# Side-chain changes in a nanobody against ATP synthase subunit delta

The site on ATP synthase subunit delta from Bacteroidota poses a mixed chemical problem. Its helices present aliphatic and aromatic side chains alongside both basic and acidic ones, so a binder has to cover a nonpolar surface while accommodating charges of either sign. All structures and outcomes described here were computed by a predictive model, and real binding may differ.

Target sequence, possibly a single domain of the protein: MKNLRVANRYAKALLGLAQEDNFQQKAFEDMKLIYQAFNESKELKTVLKSPIVRVSKKLNIINTIFEDKIHPVTLHYLNIITRKKRAALIEGIAWEYQKIHRANLDIESVTLITTGEVDEKLNKRAMQIAKKLTKKSKIEFTHMVNPNLIGGFVLRVGDVQYDASLKRKLARMKKHLLDS

Starting nanobody: QVQLVESGGGSVQAGGSLRLSCAASGYTYEDVLLGWFRQAPGKEREGVAALDVKSGGTYYADSVKGRFTVSLDNAKNTVYLQMNSLKPEDTALYYCAAYEFDFDNDRNPKLGGYWGQGTQVTVSA

Backbone model:
């Protein structure tokens, strides 16, 4: 989509500036907040994409929502984009910034499935295995509980799964006994 | 090229006031954000106050709201930071910054950030 390509260029330009001035993580947090606001309000999406809504109204809405919540450079960036009649790009920019920032940090998002709470030992082992599986230096876990695991844990990366559960270990022991 | 020259730093006792100045030159666009950042030893640089030149809109960090005021003298191209009710935790190197953004070409948006050399503010108990 042509808007996605433009949004990507805008996001890359902001990330480049943010990296030079060392606020790339704050801008990432800002872009997450902005994107979440679009997810929570169909009205915001509609207004910012409307060719009929005046630029001054779009600016008022953006500043009312974000002025006290995001970095001033990020807010200034949104204001200029809106003044140039490109507010429809903002949602896409917020998405693309997050994607590029995660890629630059070599971050992989991994689902960690356990029977209960994650203690320090389990977290450390899951982290080591996740780094090996993804070949990434940084891992963000989303924790889920599955009581049907007998013990251990499962890591999920997209459609790929690493099963270090006790249930899997018992199944492997059974196979070894039958094959011997 | 954008050049930023800070002045007005110094030492003051807690509760005192200082006014920082930043003379800006060489900018090419109307859509400029002028602002103040600070960095204390061992800490990350943080935004303090900023002013959008075109709209006159201002931003303040929560830690300085009500105590600091940013303002612009367009005739002198000078941004000021009036710092009142100073606290020891305001001790830092204060930088003037300018941000220019050019979105005229969607295929090549250009964002520039420019910094002065900083001026030291020291607040003693």
């Amino acid at each position: 989509m042509k808007n996605l390509r433009v949004a990507n260029r805008y996001a890359k330009a902001l990330l480049g500036l943010a990296q030079e001035d060392n606020f790339q993580q704050k801008a990432f947090e800002d872009m997450k907040l902005i994107y979440q606001a679009f997810n929570e309000s169909k009205e915001l999406k509609t207004v910012l994409k409307s060719p009929i809504v005046r630029v001054s109204k779009k600016l008022n809405i953006i500043n009312t929502i974000f002025e006290d919540k995001i970095h001033p450079v990020t807010l200034h960036y949104l204001n200029i984009i809106t003044r140039k009649k490109r507010a429809a790009l903002i949602e896409g920019i917020a998405w693309e910034y997050q994607k590029i920032h995660r890629a630059n940090l070599d971050i992989e998002s991994v689902t960690l499935i356990t029977t209960g709470e994650v203690d320090e030992k389990l977290n450390k082992r899951a982290m080591q295995i996740a780094k090996k599986l993804t070949k990434k230096s940084k891992i963000e876990f989303t924790h889920m509980v599955n009581p049907n695991l007998i013990g251990g844990f499962v890591l999920r990366v997209g459609d790929v799964q690493y099963d270090a559960s006790l249930k899997r270990k018992l199944a492997r022991m059974k196979k070894h006994l039958l094959d011997s | 090229q954008v050049q930023l020259v800070e002045s007005g730093g110094g030492s003051v006792q807690a509760g005192g006031s200082l006014r920082l100045s930043c003379a800006a030159s060489g900018y090419t666009y109307e859509d400029v954000l002028l602002g103040w950042f600070r960095q204390a030893p061992g800490k990350e640089r943080e935004g303090v106050a900023a002013l959008d030149v075109k709209s006159g809109g201002t931003y303040y960090a929560d830690s300085v709201k009500g105590r600091f005021t940013v303002s612009l003298d367009n005739a002198k191209n000078t941004v000021y930071l009036q710092m009142n009710s100073l606290k020891p935790e305001d001790t830092a190197l204060y930088y003037c910054a300018a941000y220019e953004f050019d979105f005229d070409n969607d295929r090549n948006p250009k964002l520039g950030g420019y910094w002065g050399q900083g001026t030291q503010v020291t607040v003693s108990a």

Residues are numbered sequentially along each chain, not by an antibody scheme. In the starting model, CDR3 residues Y99, F101, F103, P109 and L111 covered a target patch that included Y10, A13, L17, V73, Y77 and I80. Binder D31, D52, D104 and D106 formed salt bridges with target R83, K84 and R86. Each design was made from, and compared with, the best one so far, called the parent.

## Design 1: L33I and F101R

With L33I in CDR1 and F101R in CDR3, the modelled interface deteriorated sharply, and no reliable pose emerged. Binder L33 had rested against target P72, V73 and H76, and F101 against L17, V73, H76, Y77 and I80. Placing a charge in this largely nonpolar pocket was a plausible cause, although the altered branching at position 33 may have contributed.

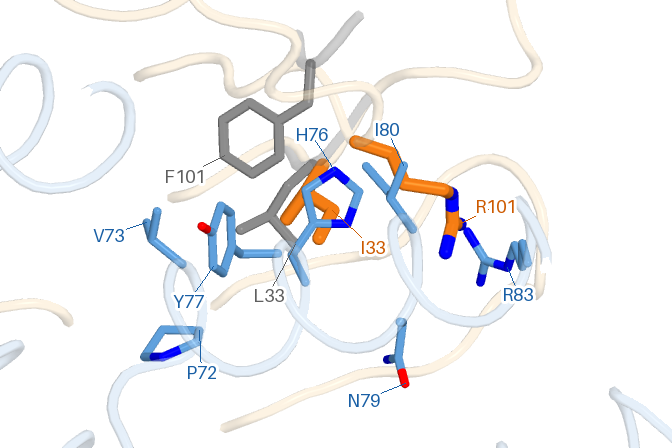
F101R and L33I overlaid on the parent's pose, with old side chains gray, new ones orange and target residues, including V73, H76 and I80, blue. Here and below, any dashes link polar atoms that lie close in one sampled model; the discussion ignores those that don't recur across predictions.

## Design 2: D104E

The CDR3 change D104E was expected to give a much weaker binder. The aspartate had formed a salt bridge with target K84, whereas the glutamate variant could not be placed with confidence. The charge was conserved and the side chain grew by only one methylene, so the known contact did not explain so large an effect.

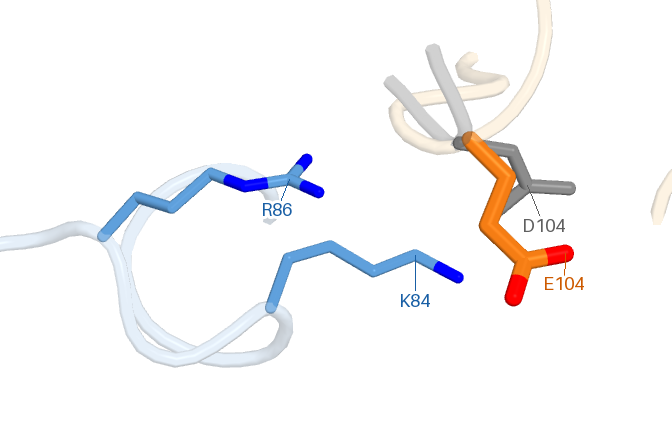
D104E overlaid on the parent's pose, with target K84 and R86.

## Design 3: G112K

G112K in CDR3 improved the modelled interface, and this design became the parent. Like the glycine, the lysine only grazed target L17. Elsewhere, binder R107 gained a backbone hydrogen bond to target R9. The benefit may have been indirect, since replacing glycine restricts a loop's flexibility.

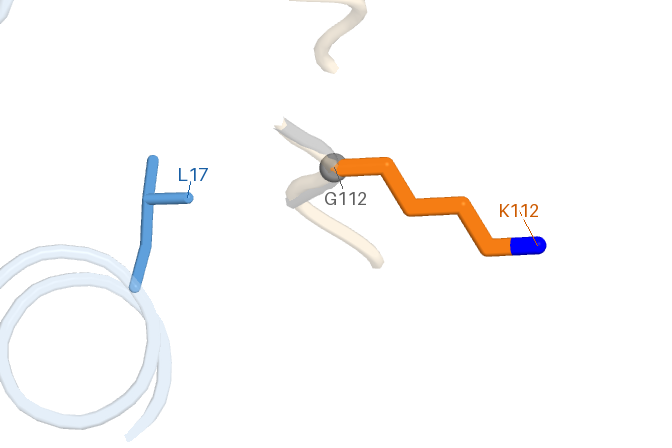
G112K beside target L17.

## Design 4: T58F, Y99D and L111I

Combining T58F in CDR2 with Y99D and L111I in CDR3 produced a far weaker predicted binder with no dependable pose. Binder T58 had been marginal to the interface, near target E67. Y99 had contacted target L17 and V73 and hydrogen-bonded to D21, while L111 had covered A13, L14, L17 and Y77. An aspartate at position 99 would remove the ring and could repel D21, but its effect was not isolated.

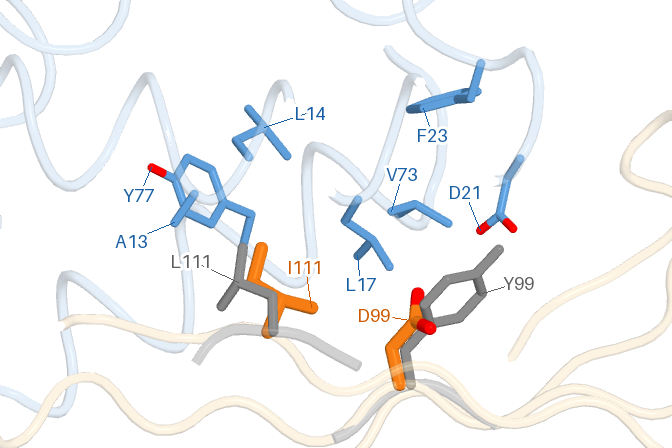
Y99D and L111I with target A13, L14, L17, D21, V73 and Y77.

## Design 5: F101Y and D106W

The CDR3 pair F101Y and D106W caused a large deterioration of the modelled interface, leaving the binding position uncertain. Tyrosine added a hydroxyl to the ring that had sat among target L17, V73, H76, Y77 and I80. Tryptophan put a bulky group where a small acid had lain against target R86. Either could have disturbed the fit.

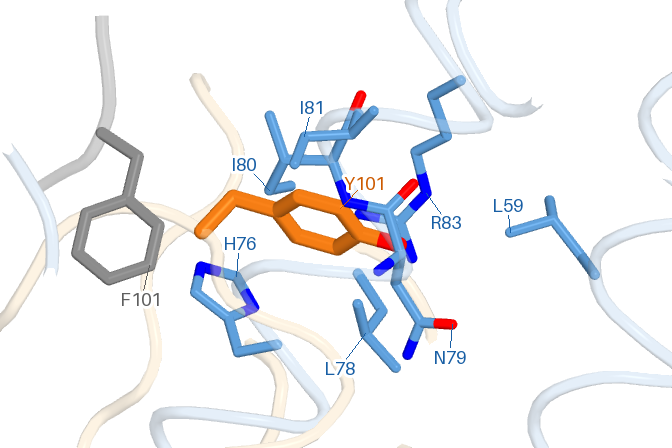
F101Y overlaid on the parent's pose, near target H76, N79, I80 and I81.

## Design 6: Y99M and D104A

A much weaker binder was also expected from Y99M with D104A, both in CDR3, and no trustworthy pose was found. Methionine could not reproduce the tyrosine's hydrogen bond to target D21 or its flat surface against L17 and V73. Alanine could not pair with target K84. The cost of each change remained unresolved.

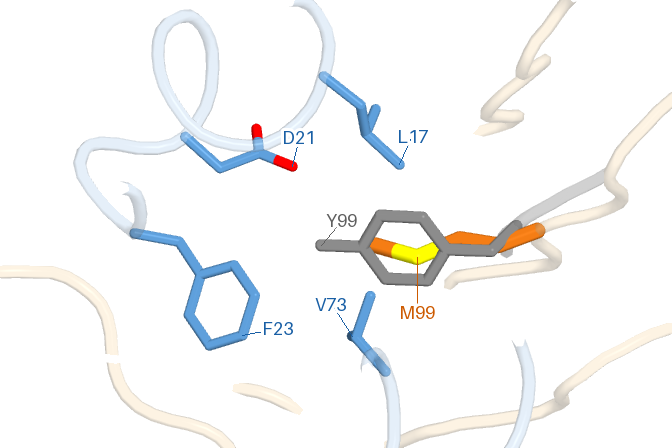
Y99M with target L17, D21, F23 and V73.

## Design 7: G57R, D106E and R107E

The modelled interface improved with G57R in CDR2 and D106E and R107E in CDR3, and all three were carried forward. Binder G57 had made no consistent contact, whereas R57 lay against target N63 and formed a salt bridge with E67. E106 stayed against target R86 and added a backbone hydrogen bond to Y10.

Binder R107 had held a positive charge close to target R9. E107 gave up the backbone hydrogen bond to that residue and only brushed V6 and R9, but it removed the like-charge pairing. Any of the three changes could have contributed to the gain.

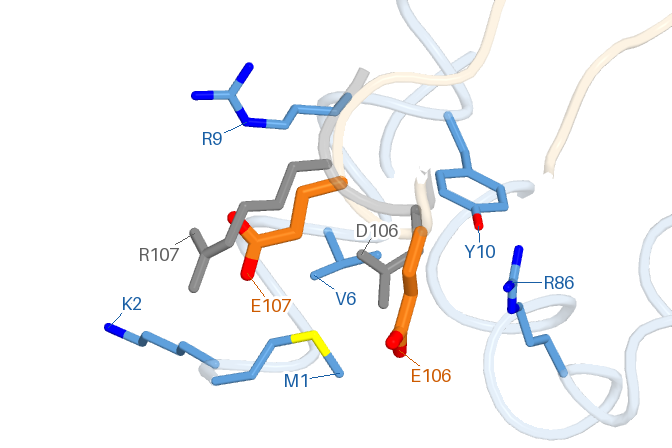
D106E and R107E with target V6, R9, Y10 and R86.

## Design 8: T58E and Y99I

T58E in CDR2 with Y99I in CDR3 was expected to bind more weakly than the parent. E58 lost the threonine's faint contact with target E67. I99 still reached target L17 and V73, but no longer contacted or hydrogen-bonded to D21. Other contacts shifted too: binder F101 left target L17 and L33 left P72, while D31 exchanged its backbone hydrogen bond to H76 for a salt bridge with K84. Nonpolar character alone may not have been enough at position 99.

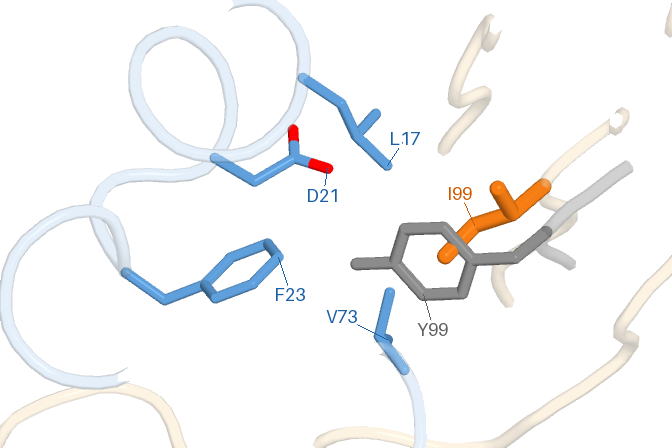
Y99I with target L17, D21, F23 and V73.

## Design 9: K54N

K54N in CDR2 left the modelled interface essentially unchanged and was not retained. The lysine had lain against target R83 despite their like charges, and asparagine kept the contact without the charge. Any repulsion at this position was apparently minor.

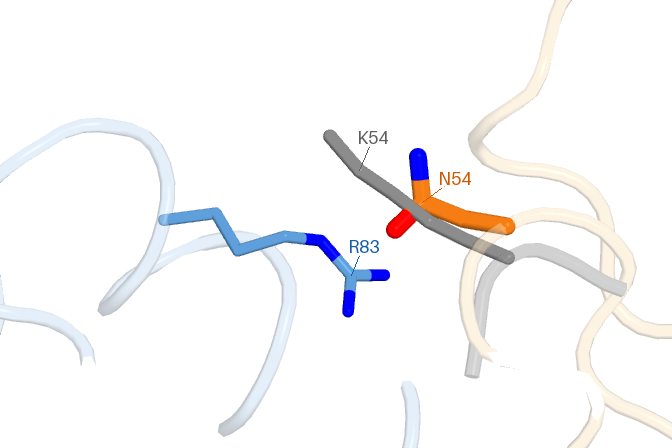
K54N beside target R83.

## Design 10: P109I

Predicted binding was about the same after P109I in CDR3, so the proline stayed. It had contacted target Y10, and isoleucine reached both Y10 and A13. The position accepted another moderately sized nonpolar residue, but the added contact brought no evident benefit.

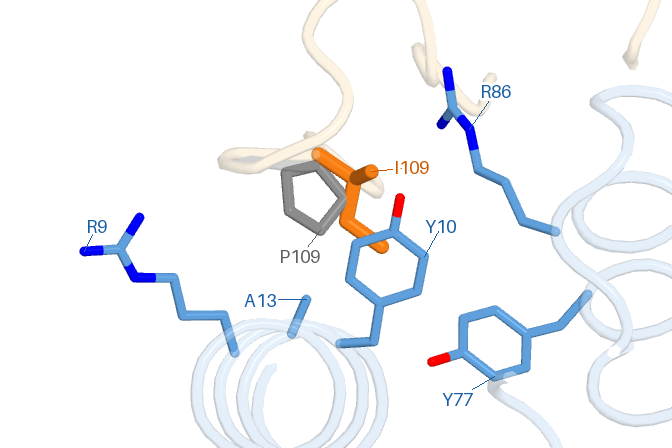
P109I with target R9, Y10, A13 and Y77.

## Design 11: F101V, F103L and P109F

With F101V, F103L and P109F, all in CDR3, the modelled interface deteriorated severely. Of the pocket that F101 had filled, V101 reached only target I80. Binder F103 had contacted target Y10, Y77, I80, I81 and K84, with a backbone hydrogen bond to R86, whereas L103 merely lay against K84 and R86.

F109 spread over target Y10, A13 and Y77, but the salt bridge from binder D104 to target K84 was lost. The smaller side chains at 101 and 103 probably left the nonpolar patch underfilled, and a ring at 109 did not make up the difference.

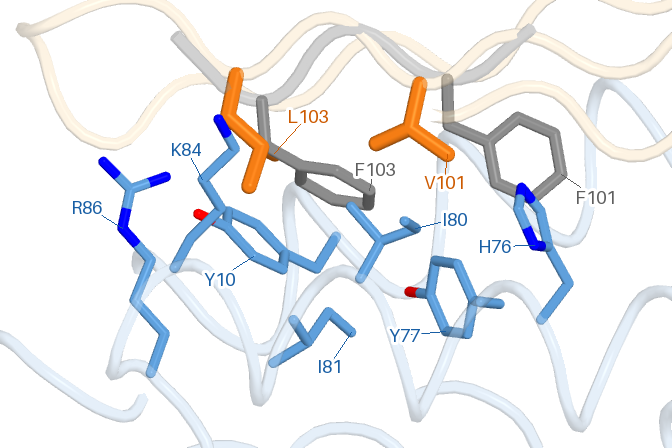
F103L and F101V with target Y10, H76, Y77, I80, I81, K84 and R86.

## Design 12: E106R and E107T

The CDR3 changes E106R and E107T made little difference to predicted binding and were not kept. R106 preserved the backbone hydrogen bond to target Y10 and the contact with R86, although it brought two positive charges together. T107 settled against target V6, which the glutamate had only skimmed. Neither position appeared to require an acid, consistent with a backbone role for residue 106.

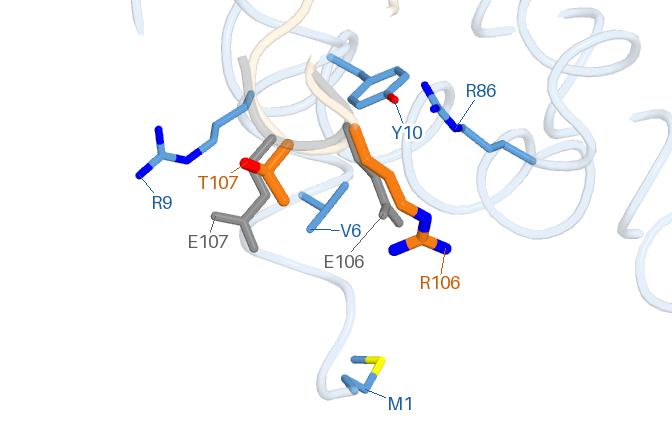
E106R and E107T with target V6, R9, Y10 and R86.

## Design 13: Y59W, F101Y and D104I

Y59W in CDR2, together with F101Y and D104I in CDR3, gave a weaker expected binder. W59 kept target P72 but lost the tyrosine's contacts with E67 and L75. Y101 hydrogen-bonded to the backbone of target V73 and retained H76, Y77 and I80, but lost nonpolar contact with L17 and V73. I104 had no lasting partner in place of target K84, and a new salt bridge from binder E107 to target K2 did not offset the losses.

A pose survived here, so neither tyrosine at 101 nor the absence of the K84 salt bridge was necessarily enough to abolish it.

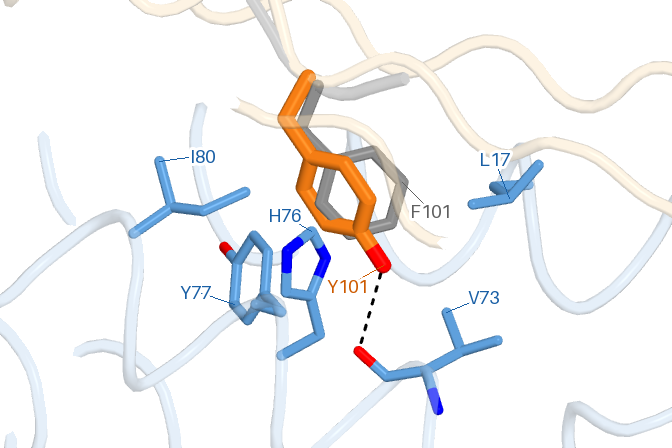
F101Y with target L17, V73, H76, Y77 and I80.

## Design 14: Y99S and F103M

Y99S and F103M in CDR3 led to a large deterioration of the modelled interface. Serine hardly reached target L17 and D21, losing the tyrosine's hydrogen bond and its contact with V73. M103 retained target Y77, I80 and I81 and made backbone hydrogen bonds to Y10 and R86, but no longer lay against Y10 or K84. Binder D31 and E106 lost their backbone hydrogen bonds to target H76 and Y10, respectively. The result again suggested that aromatic rings suited this surface, without showing which mattered more.

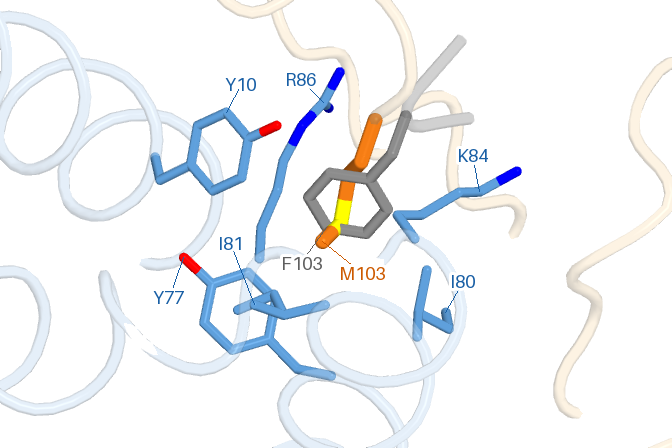
F103M with target Y10, Y77, I80, I81, K84 and R86.

## Design 15: V32L and Y59H

The modelled interface held roughly level with V32L in CDR1 and Y59H in CDR2, and the parent was kept. Valine and leucine both made only slight contact with target H76. H59 maintained the contacts with target E67 and P72 but not L75, suggesting that a smaller ring was adequate there.

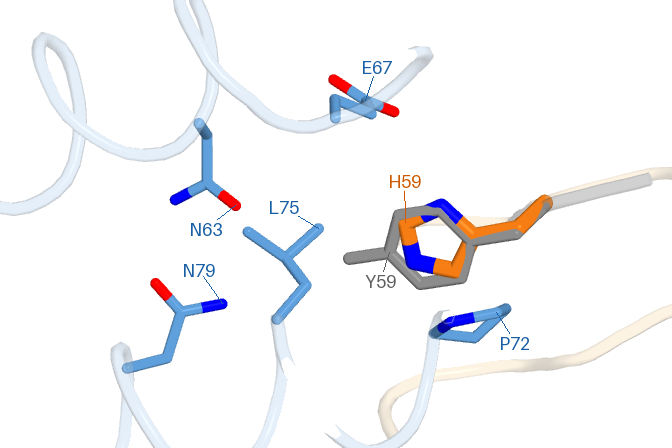
Y59H with target N63, E67, P72 and L75.

## Design 16: E107D and L111F

The design carrying E107D and L111F in CDR3 was expected to be a far weaker binder. D107 gained a salt bridge with target R9, and F111 added Y10 to the leucine's contacts with A13, L14, L17 and Y77. However, binder F101 lost target V73, F103 lost K84, and E106 lost its backbone hydrogen bond to Y10. The larger ring may have displaced the rest of the loop, although it was not tested alone.

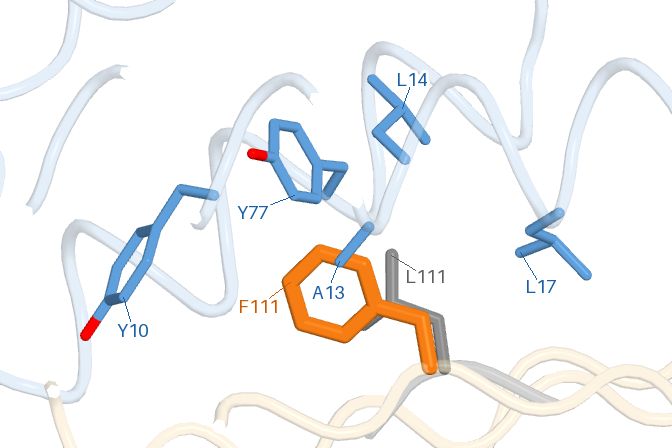
L111F with target Y10, A13, L14, L17 and Y77.

## Design 17: E30S and G113S

E30S in CDR1 and G113S in CDR3 yielded a stronger predicted binder, which became the parent. Binder E30 had only grazed target R83, and S30 had no regular partner. G113 had been at the edge of contact with target L17 and D21, whereas S113 hydrogen-bonded to D21. A small hydroxyl suited that carboxylate and offered a plausible explanation, though a contribution from E30S could not be excluded.

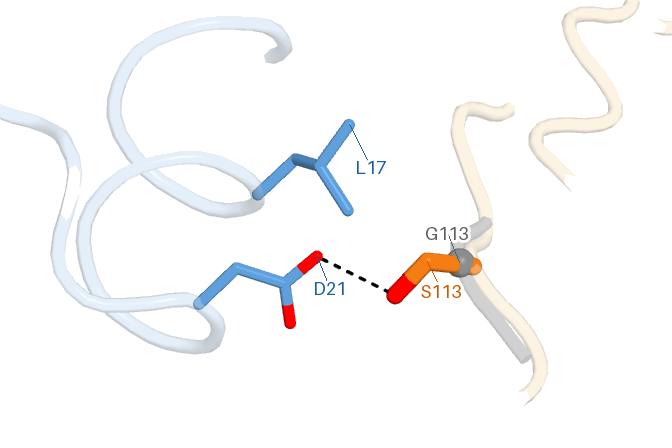
G113S with target L17 and D21.

## Design 18: R57S

R57S in CDR2 had no appreciable effect on the modelled interface, and the arginine was retained. Serine lost both the contact with target N63 and the salt bridge with E67. These interactions therefore seemed dispensable, which cast doubt on G57R's salt bridge as the source of the gain in design 7.

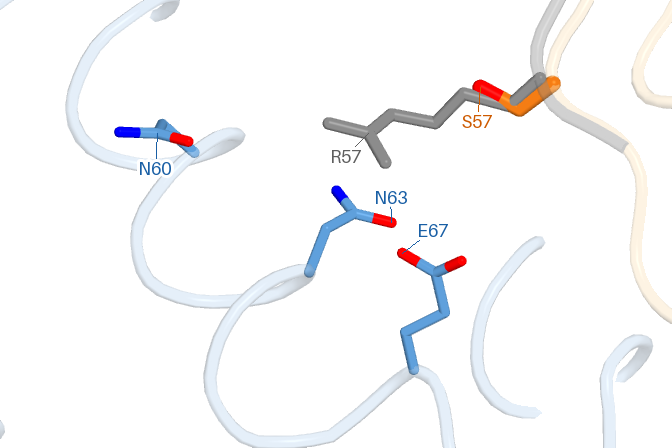
R57S with target N60, N63 and E67.

## The final design

Design 17 was the best overall, carrying E30S, G57R, D106E, R107E, G112K and G113S. Its modelled interface was confidently predicted and greatly improved over the start.

Final sequence: QVQLVESGGGSVQAGGSLRLSCAASGYTYSDVLLGWFRQAPGKEREGVAALDVKSGRTYYADSVKGRFTVSLDNAKNTVYLQMNSLKPEDTALYYCAAYEFDFDNEENPKLKSYWGQGTQVTVSA

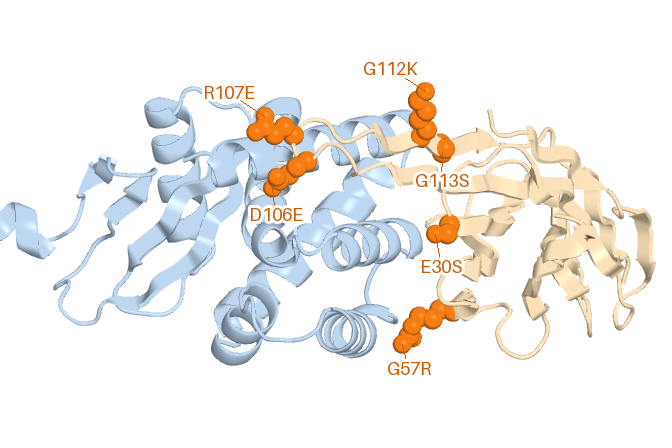
The final complex, with the target pale blue, the binder pale orange and side chains that differ from the start shown as orange spheres.

## What the predictions favored

The predictions favored a nonpolar CDR3 core: binder Y99 over target L17 and V73, F101 between V73, H76, Y77 and I80, F103 against Y10, Y77, I80 and I81, and L111 over A13, L14 and L17. Binder L33 extended this surface to target P72. Every design that altered one of these residues fared worse, although each carried more than one change.

Around the core, the favored design paired binder D31 and D52 with target R83, and D104 with K84, where even glutamate was poorly tolerated. It also had lysine in place of glycine at 112 and a serine at 113 hydrogen-bonding to target D21. Binder positions 32, 54, 57, 59, 106, 107 and 109 each accepted at least one alternative with little predicted effect.

The predictions argued against shrinking the core aromatics, introducing charge among them or enlarging L111. Added contacts and salt bridges did not reliably help, particularly when the existing fit of CDR3 was disturbed.